# Fitting an antibody to an ATP synthase subunit

The surface this antibody covers combines largely hydrophobic strands, a short loop bearing proline and lysine, and a C-terminal tail. It belongs to the ATP synthase F1 complex delta/epsilon subunit N-terminal domain-containing protein from the Microgenomates group.

Target sequence: MDPQTDTQFLQVKILSPKEVIFEGPVFAVSSKNTSGDFDILPQHANFITLLQGVPITVKKPKNETATFNFPLAIIYASNNKVTIFTEIQLDFGPN

Starting antibody Fv: VH: EVQLVESGGGLVQPGGSLRLSCAASGFTLDFSEMHWVRQAPGKGLEWVASILPGFGLTYYADSVKGRFTISADTSKNTAYLQMNSLRAEDTAVYYCARQDYDPDPDSTRYYWGQGTLVTVSS VL: DIQMTQSPSSLSASVGDRVTITCRASQSSSSSVAWYQQKPGKAPKLLIYSTSNLQSGVPSRFSGSRSGTDFTLTISSLQPEDFATYYCQQGGRGLLTPWTFGQGTKVEIK

This is the structural model for those sequences.
Amino acid sequence: MDPQTDTQFLQVKILSPKEVIFEGPVFAVSSKNTSGDFDILPQHANFITLLQGVPITVKKPKNETATFNFPLAIIYASNNKVTIFTEIQLDFGPN
Amino acid sequence: EVQLVESGGGLVQPGGSLRLSCAASGFTLDFSEMHWVRQAPGKGLEWVASILPGFGLTYYADSVKGRFTISADTSKNTAYLQMNSLRAEDTAVYYCARQDYDPDPDSTRYYWGQGTLVTVSS
Amino acid sequence: DIQMTQSPSSLSASVGDRVTITCRASQSSSSSVAWYQQKPGKAPKLLIYSTSNLQSGVPSRFSGSRSGTDFTLTISSLQPEDFATYYCQQGGRGLLTPWTFGQGTKVEIK
Repeated sequence: MDPQTDTQFLQVKILSPKEVIFEGPVFAVSSKNTSGDFDILPQHANFITLLQGVPITVKKPKNETATFNFPLAIIYASNNKVTIFTEIQLDFGPN
Repeated sequence: EVQLVESGGGLVQPGGSLRLSCAASGFTLDFSEMHWVRQAPGKGLEWVASILPGFGLTYYADSVKGRFTISADTSKNTAYLQMNSLRAEDTAVYYCARQDYDPDPDSTRYYWGQGTLVTVSS
Repeated sequence: DIQMTQSPSSLSASVGDRVTITCRASQSSSSSVAWYQQKPGKAPKLLIYSTSNLQSGVPSRFSGSRSGTDFTLTISSLQPEDFATYYCQQGGRGLLTPWTFGQGTKVEIK
């Protein structure tokens, strides 16, 4: 049988410096940045964005969704992998 | 081929300032995490600062916070370390380094320049 | 911050010896470790990334492993060009996390 209708997944990791908060295959990662709403789907081009205070939704298999809230996160997507970096420590230079 | 070339080191008096440059080739700074690491004569490696140039996000070691500023110019593919209020204990070889994610931290690679010497002495 | 305690600080060995260097993390975490070789007047050279992956162009006599909070670099048969100082490094899993280095291990002839 030709699997022409098979669903591709993203492989998602949501990380803090200490732990893996979520890991697994999903159909989509959705959120909002300064350019508006976005979805990351399988075979999406390389994508990196900063998120402040907005929910991140993943669409899991079997029509399940999960929503995550972080004060600050960076999403980096490449090659059907999505890494979401959380708990980012920041200094803005002198003063 | 990824290459990092530091420049701008030299002899400076205590309280003085110096600006180090790290010219990058073989990749674009926009999506790279860049670091400065120093090594005092006869001593080990000490991390100094990092930047994510695409967003201008930075982080500093406590020993340099308030005195050093890491920055980047993505149009010149160059990272910088502005060092102010220099002290004798800042004497070191300064390396710039790239941390390359793909995009999974478990696949992280590291690339280093050859270093530039900063000497803080009367 | 995770501290990396590296041992031994120095060792003397002969060509052909098996050499083991250990770094112990001060806390359990999901971090991985890189291992570097450094010769006088040169930048650190990456040997092992992500705890156990051999960097391209590095001889297969180098290997890395982990047991709990202990990370190990092994040189299975020491060669003349392997006399150098070795450092471990961890940087956590997050963006802009501070890097921490072990204190270094100097490997000397005999």

Nothing here is assayed: the structures and all effects on binding are a model's predictions. Numbering is sequential along each chain, not by an antibody scheme. Each variant is made from and compared with the parent, the best design so far.

## CDR-H2 and CDR-L3

Can you order heavy-chain Leu57Arg with light-chain Leu96Lys without worrying about losing binding? No, predicted binding drops sharply.

In the parent, heavy-chain Leu57 rests against target Leu90, and light-chain Leu96 grazes target Ile88, Gln89 and Leu90. Positive charges plausibly suit these greasy surroundings badly, but the variant has no reliable pose to show which replacement is responsible.

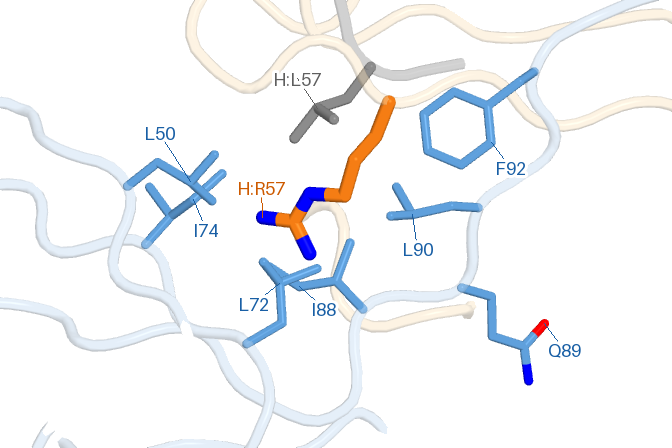
Heavy-chain Leu57Arg laid onto the parent's pose, with the old side chain gray, the new one orange, and target residues, including Leu50, Ile74 and Leu90, blue. Here and below, any dashes link polar atoms that lie close in one sampled model; only those that persist from model to model count as bonds in the text.

Does heavy-chain Leu52Asp with light-chain Gly94Ile give better affinity than the parent has? No, predicted affinity is much poorer.

Heavy-chain Leu52 originally brushes target Ile74, and light-chain Gly94 brushes target Pro17 and Phe85. The variant's placement is uncertain. Aspartate may be costly beside a hydrophobic surface, or isoleucine may crowd a loop that needs glycine's freedom.

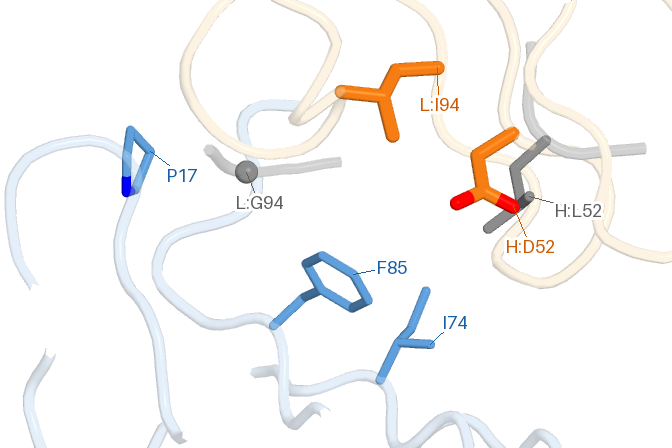
Light-chain Gly94Ile and heavy-chain Leu52Asp laid onto the parent's pose, with target Pro17, Ile74 and Phe85.

## CDR-H3 and the light-chain loops

Is the variant with heavy-chain Pro103Leu and light-chain Leu96Gly a poorer binder than the parent? Yes, it is predicted to be poorer.

Heavy-chain Pro103 sits against target Tyr76, Ser78 and Lys81, and its backbone hydrogen-bonds to target Thr83. Removing a proline and adding a glycine could loosen both loops, though the new contacts cannot be established.

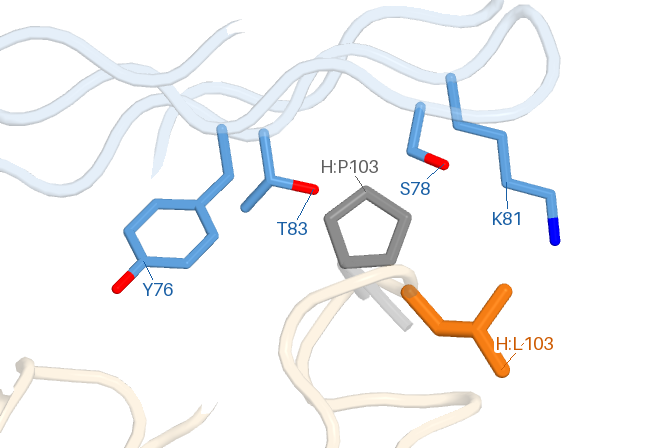
Heavy-chain Pro103Leu with target Tyr76, Ser78, Lys81 and Thr83.

Suppose heavy-chain Asp106Glu and light-chain Leu96Tyr are introduced: what happens to binding? It is expected to weaken greatly.

Heavy-chain Asp106 forms a salt bridge with target Lys13. Glutamate keeps the charge but reaches farther, while tyrosine adds bulk near the target's tail. No dependable pose emerges. Light-chain Leu96 has now been replaced in three losing variants, which suggests that its shape matters, although it never changes alone.

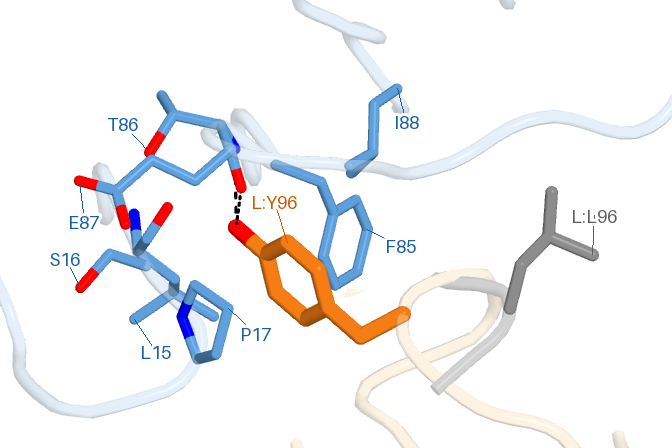
Light-chain Leu96Tyr with target residues including Leu15, Pro17, Phe85 and Ile88.

Does heavy-chain Asp104Trp with light-chain Ser31Ile hurt binding? No, the pair is predicted to help, and this variant becomes the parent.

Heavy-chain Asp104 makes a salt bridge with target Lys13. Tryptophan gives that up to lie across target Gln11, Val12, Lys13 and Lys81 and hydrogen-bond to Thr83. Meanwhile, the backbone bond of heavy-chain Pro103 moves from target Thr83 to Lys13. Lysines have long hydrocarbon stems, which probably suit a broad ring. Neither residue at light-chain position 31 makes a lasting contact, but the two replacements are not separated here.

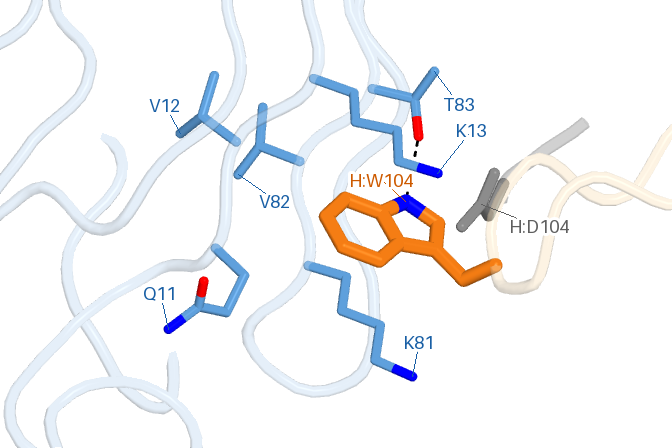
Heavy-chain Asp104Trp with target residues including Gln11, Lys13, Lys81 and Thr83.

## CDR-H2 and the target's tail

Can you safely order heavy-chain Leu57His with light-chain Gly94Asn? No, computed binding falls steeply.

Histidine puts a polar ring near hydrophobic target residues, and asparagine adds a side chain where glycine only skims target Phe85. Either could fit badly, and without a trustworthy pose the cause stays open.

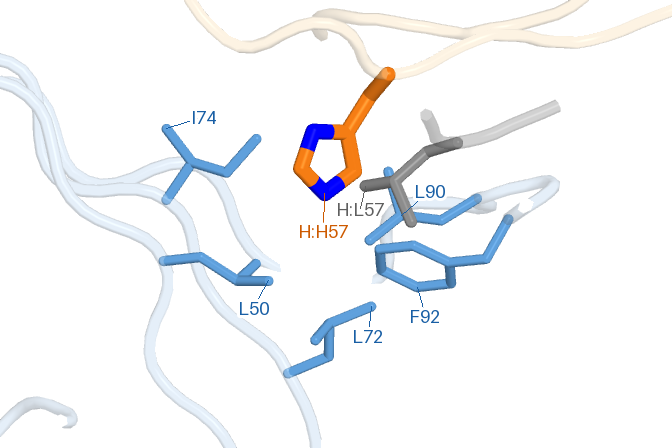
Heavy-chain Leu57His with target Leu50, Leu72, Ile74, Leu90 and Phe92.

Does heavy-chain Thr58Tyr with light-chain Ser32Gly improve on the parent's affinity? Yes, predicted affinity is better, and both replacements carry forward.

In the parent, heavy-chain Thr58 only grazes target Gln89 and Asp91. Tyrosine lies against target Asp91, pairs with it backbone to backbone, and hydrogen-bonds to the backbone of Gly93, plausibly securing the tail. Light-chain position 32 has no persistent contact before or after. Still, light-chain Ile31 now meets target Lys18, so the glycine may contribute indirectly.

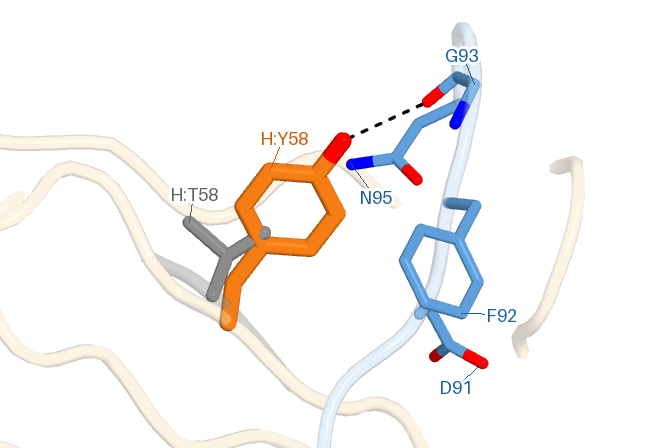
Heavy-chain Thr58Tyr with target Asp91, Phe92, Gly93 and Asn95.

## Across the strands and tail

Is the heavy-chain Pro105Ala variant a poorer binder than the parent? No, it is modelled as equivalent, and the parent stays.

This CDR-H3 proline scarcely reaches target Lys13, and alanine holds no regular contact, so there seems to be little to lose.

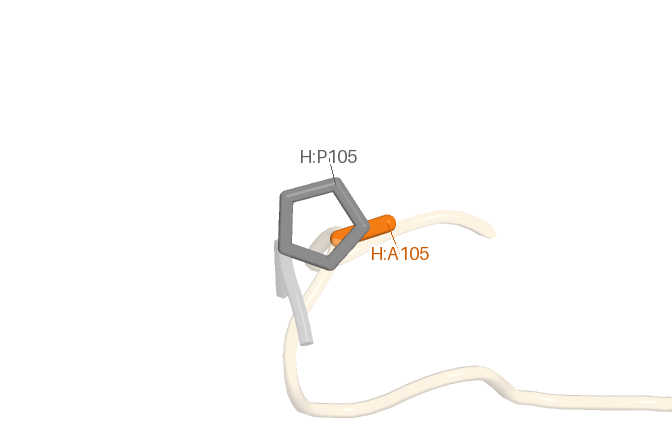
Heavy-chain Pro105Ala, with no target residue close enough to draw.

Suppose you introduce heavy-chain Leu57Ile and heavy-chain Trp104Asp: how does binding respond? It is predicted to weaken greatly.

Aspartate recovers the salt bridge with target Lys13 but loses tryptophan's broad packing and hydrogen bond, and the pose shifts. Isoleucine meets target Leu90 and Phe92, whereas leucine brushes Leu72, Ile74 and Ile88. The missing ring is the likelier cause, though isoleucine's different branching may also cost something.

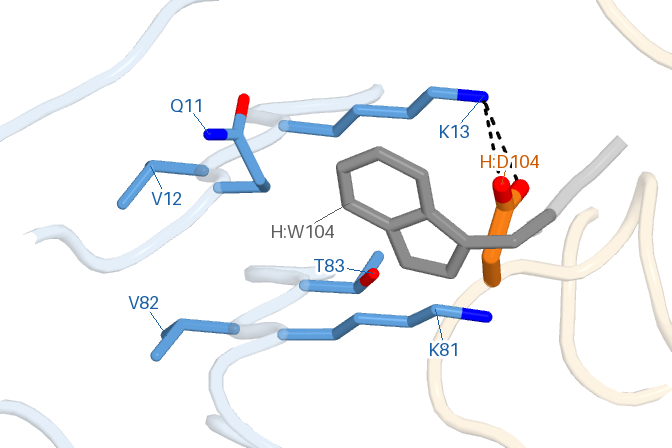
Heavy-chain Trp104Asp with target residues including Gln11, Lys13, Lys81 and Thr83.

Does heavy-chain Tyr58Thr with heavy-chain Trp104Asp hurt binding? Yes, predicted binding suffers badly.

Threonine keeps the backbone pairing with target Asp91 but loses the ring's packing and the bond to Gly93. The pose shifts, and aspartate merely skims target Lys81. Because light-chain Ile31 and Gly32 remain, this variant shows that the aromatic pair matters in the model, without dividing the credit between them.

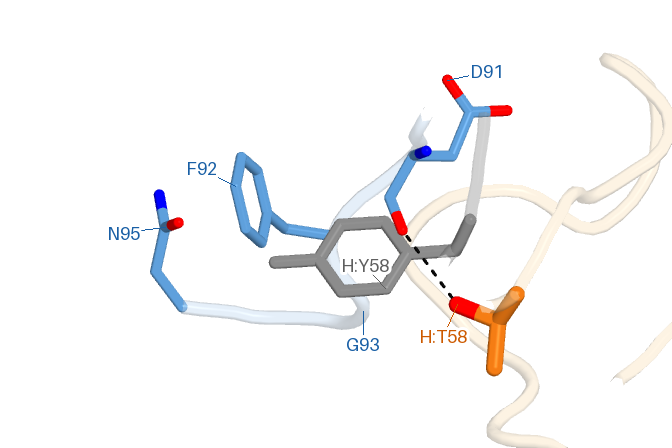
Heavy-chain Tyr58Thr with target Asp91, Phe92, Gly93 and Asn95.

Can you order heavy-chain Phe31Leu with heavy-chain Pro105Gly without fear of losing binding? Yes, binding is expected to hold steady, though the parent is retained.

In CDR-H1, phenylalanine presses against target Ile48, which leucine only just reaches. Glycine gives up proline's faint contact with target Lys13. Both positions appear to tolerate smaller residues.

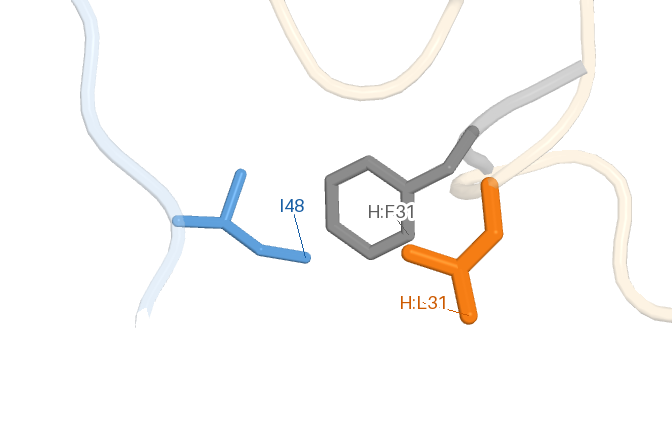
Heavy-chain Phe31Leu with target Ile48.

## The light chain and the target's short loop

Does heavy-chain Tyr58His with light-chain Arg93Leu give better affinity than the parent has? No, computed affinity is poorer.

Histidine retains the backbone pairing with target Asp91 but loses the packing there and the bond to Gly93. In CDR-L3, leucine lies against target Pro17, Lys18 and Glu19 but cannot replace arginine's side-chain hydrogen bonds to the backbone of Ser16 and Lys18. Either loss could explain the decline.

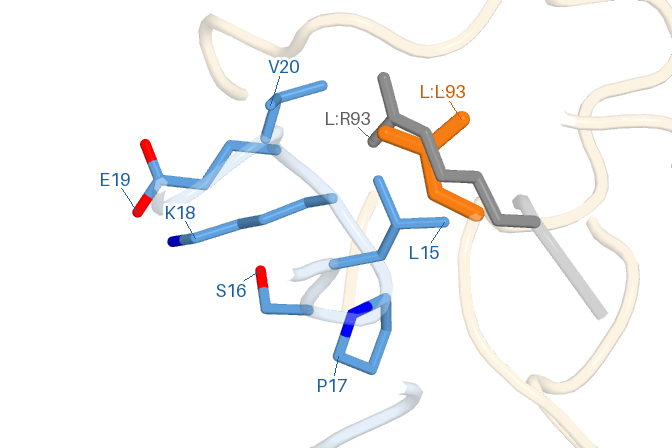
Light-chain Arg93Leu with target Leu15 through Val20.

Is the light-chain Ser30Lys variant a poorer binder than the parent? No, it is predicted to bind better, and it becomes the parent.

This CDR-L1 serine hardly touches target Lys18. Lysine forms a backbone-to-backbone hydrogen bond with that residue and lies along target Glu19 and Val20. Light-chain Gln27 and Ser29 also engage target Lys18, while CDR-L3 gives up some contacts. The gain belongs to this lone replacement and probably reflects a better-seated loop, since no salt bridge with target Glu19 appears.

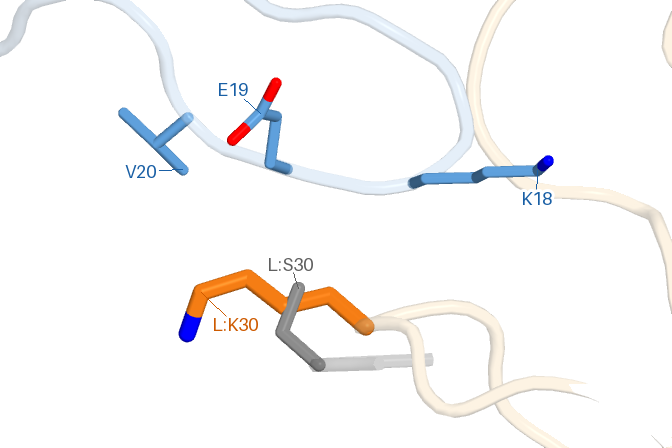
Light-chain Ser30Lys with target Lys18, Glu19 and Val20.

## CDR-H3 and CDR-L3

Suppose heavy-chain Tyr101Phe is introduced: what happens to binding? Little change is predicted, and tyrosine stays.

Both rings rest on target Leu15 and Phe85, suggesting that the hydroxyl adds little at this hydrophobic patch.

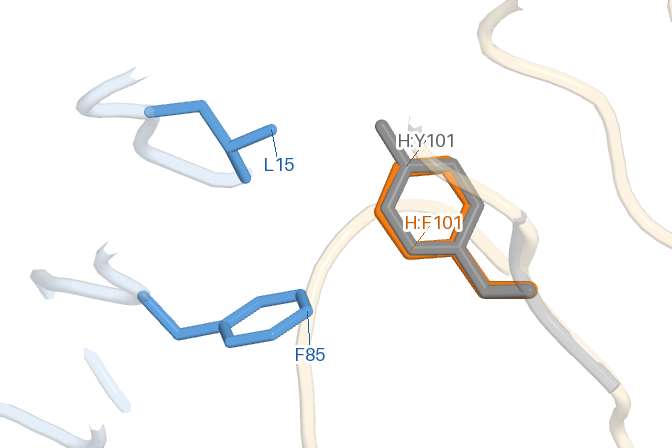
Heavy-chain Tyr101Phe with target Leu15 and Phe85.

Does light-chain Pro98Ser hurt binding? No, modelled binding is essentially unchanged, and the parent is kept.

Proline sits against target Gln89, while serine only brushes it, so that packing seems dispensable.

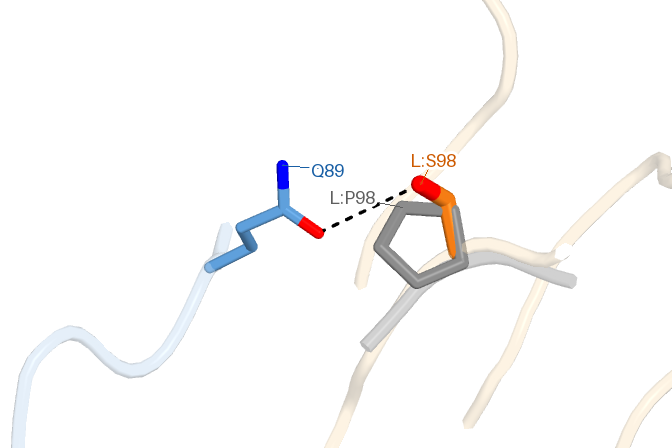
Light-chain Pro98Ser with target Gln89.

## The whole interface

The best design carries heavy-chain Thr58Tyr and Asp104Trp with light-chain Ser30Lys, Ser31Ile and Ser32Gly. It is predicted to bind far better than the starting antibody, and its interface is modelled with confidence.

Final sequences: VH: EVQLVESGGGLVQPGGSLRLSCAASGFTLDFSEMHWVRQAPGKGLEWVASILPGFGLYYYADSVKGRFTISADTSKNTAYLQMNSLRAEDTAVYYCARQDYDPWPDSTRYYWGQGTLVTVSS VL: DIQMTQSPSSLSASVGDRVTITCRASQSSKIGVAWYQQKPGKAPKLLIYSTSNLQSGVPSRFSGSRSGTDFTLTISSLQPEDFATYYCQQGGRGLLTPWTFGQGTKVEIK

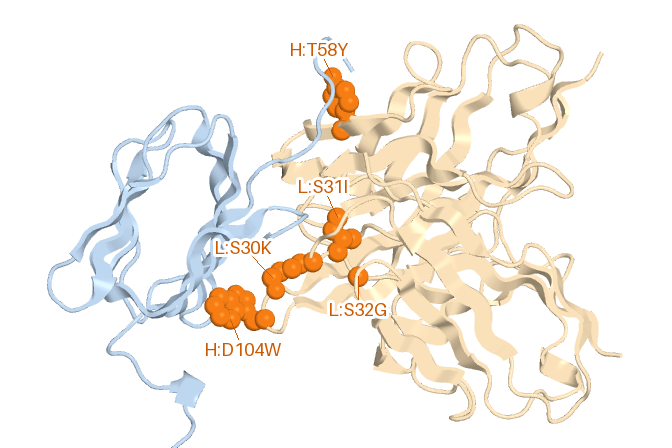
The final complex, with the target pale blue, the binder pale orange, and side chains that differ from the start as orange spheres.

The predictions favor large aromatic side chains that can also hydrogen-bond: heavy-chain Trp104 across target Lys13 and Lys81, and heavy-chain Tyr58 along the tail at target Asp91 and Gly93. They also favor light-chain Lys30 along target Lys18 to Val20. Heavy-chain Phe55 and light-chain Leu95 cover the hydrophobic strands, and heavy-chain Lys65 forms a salt bridge with target Asp91, though none of these three is varied. Heavy-chain position 101 accepts tyrosine or phenylalanine, while heavy-chain positions 31 and 105 and light-chain position 98 tolerate the smaller residues tried.

The predictions argue against returning heavy-chain Trp104 to aspartate. They also favor keeping heavy-chain Leu52, Leu57 and Pro103 and light-chain Arg93, Gly94 and Leu96, and avoiding charged or polar replacements for those leucines. These cautions come from paired replacements, so the cost at any one position remains uncertain.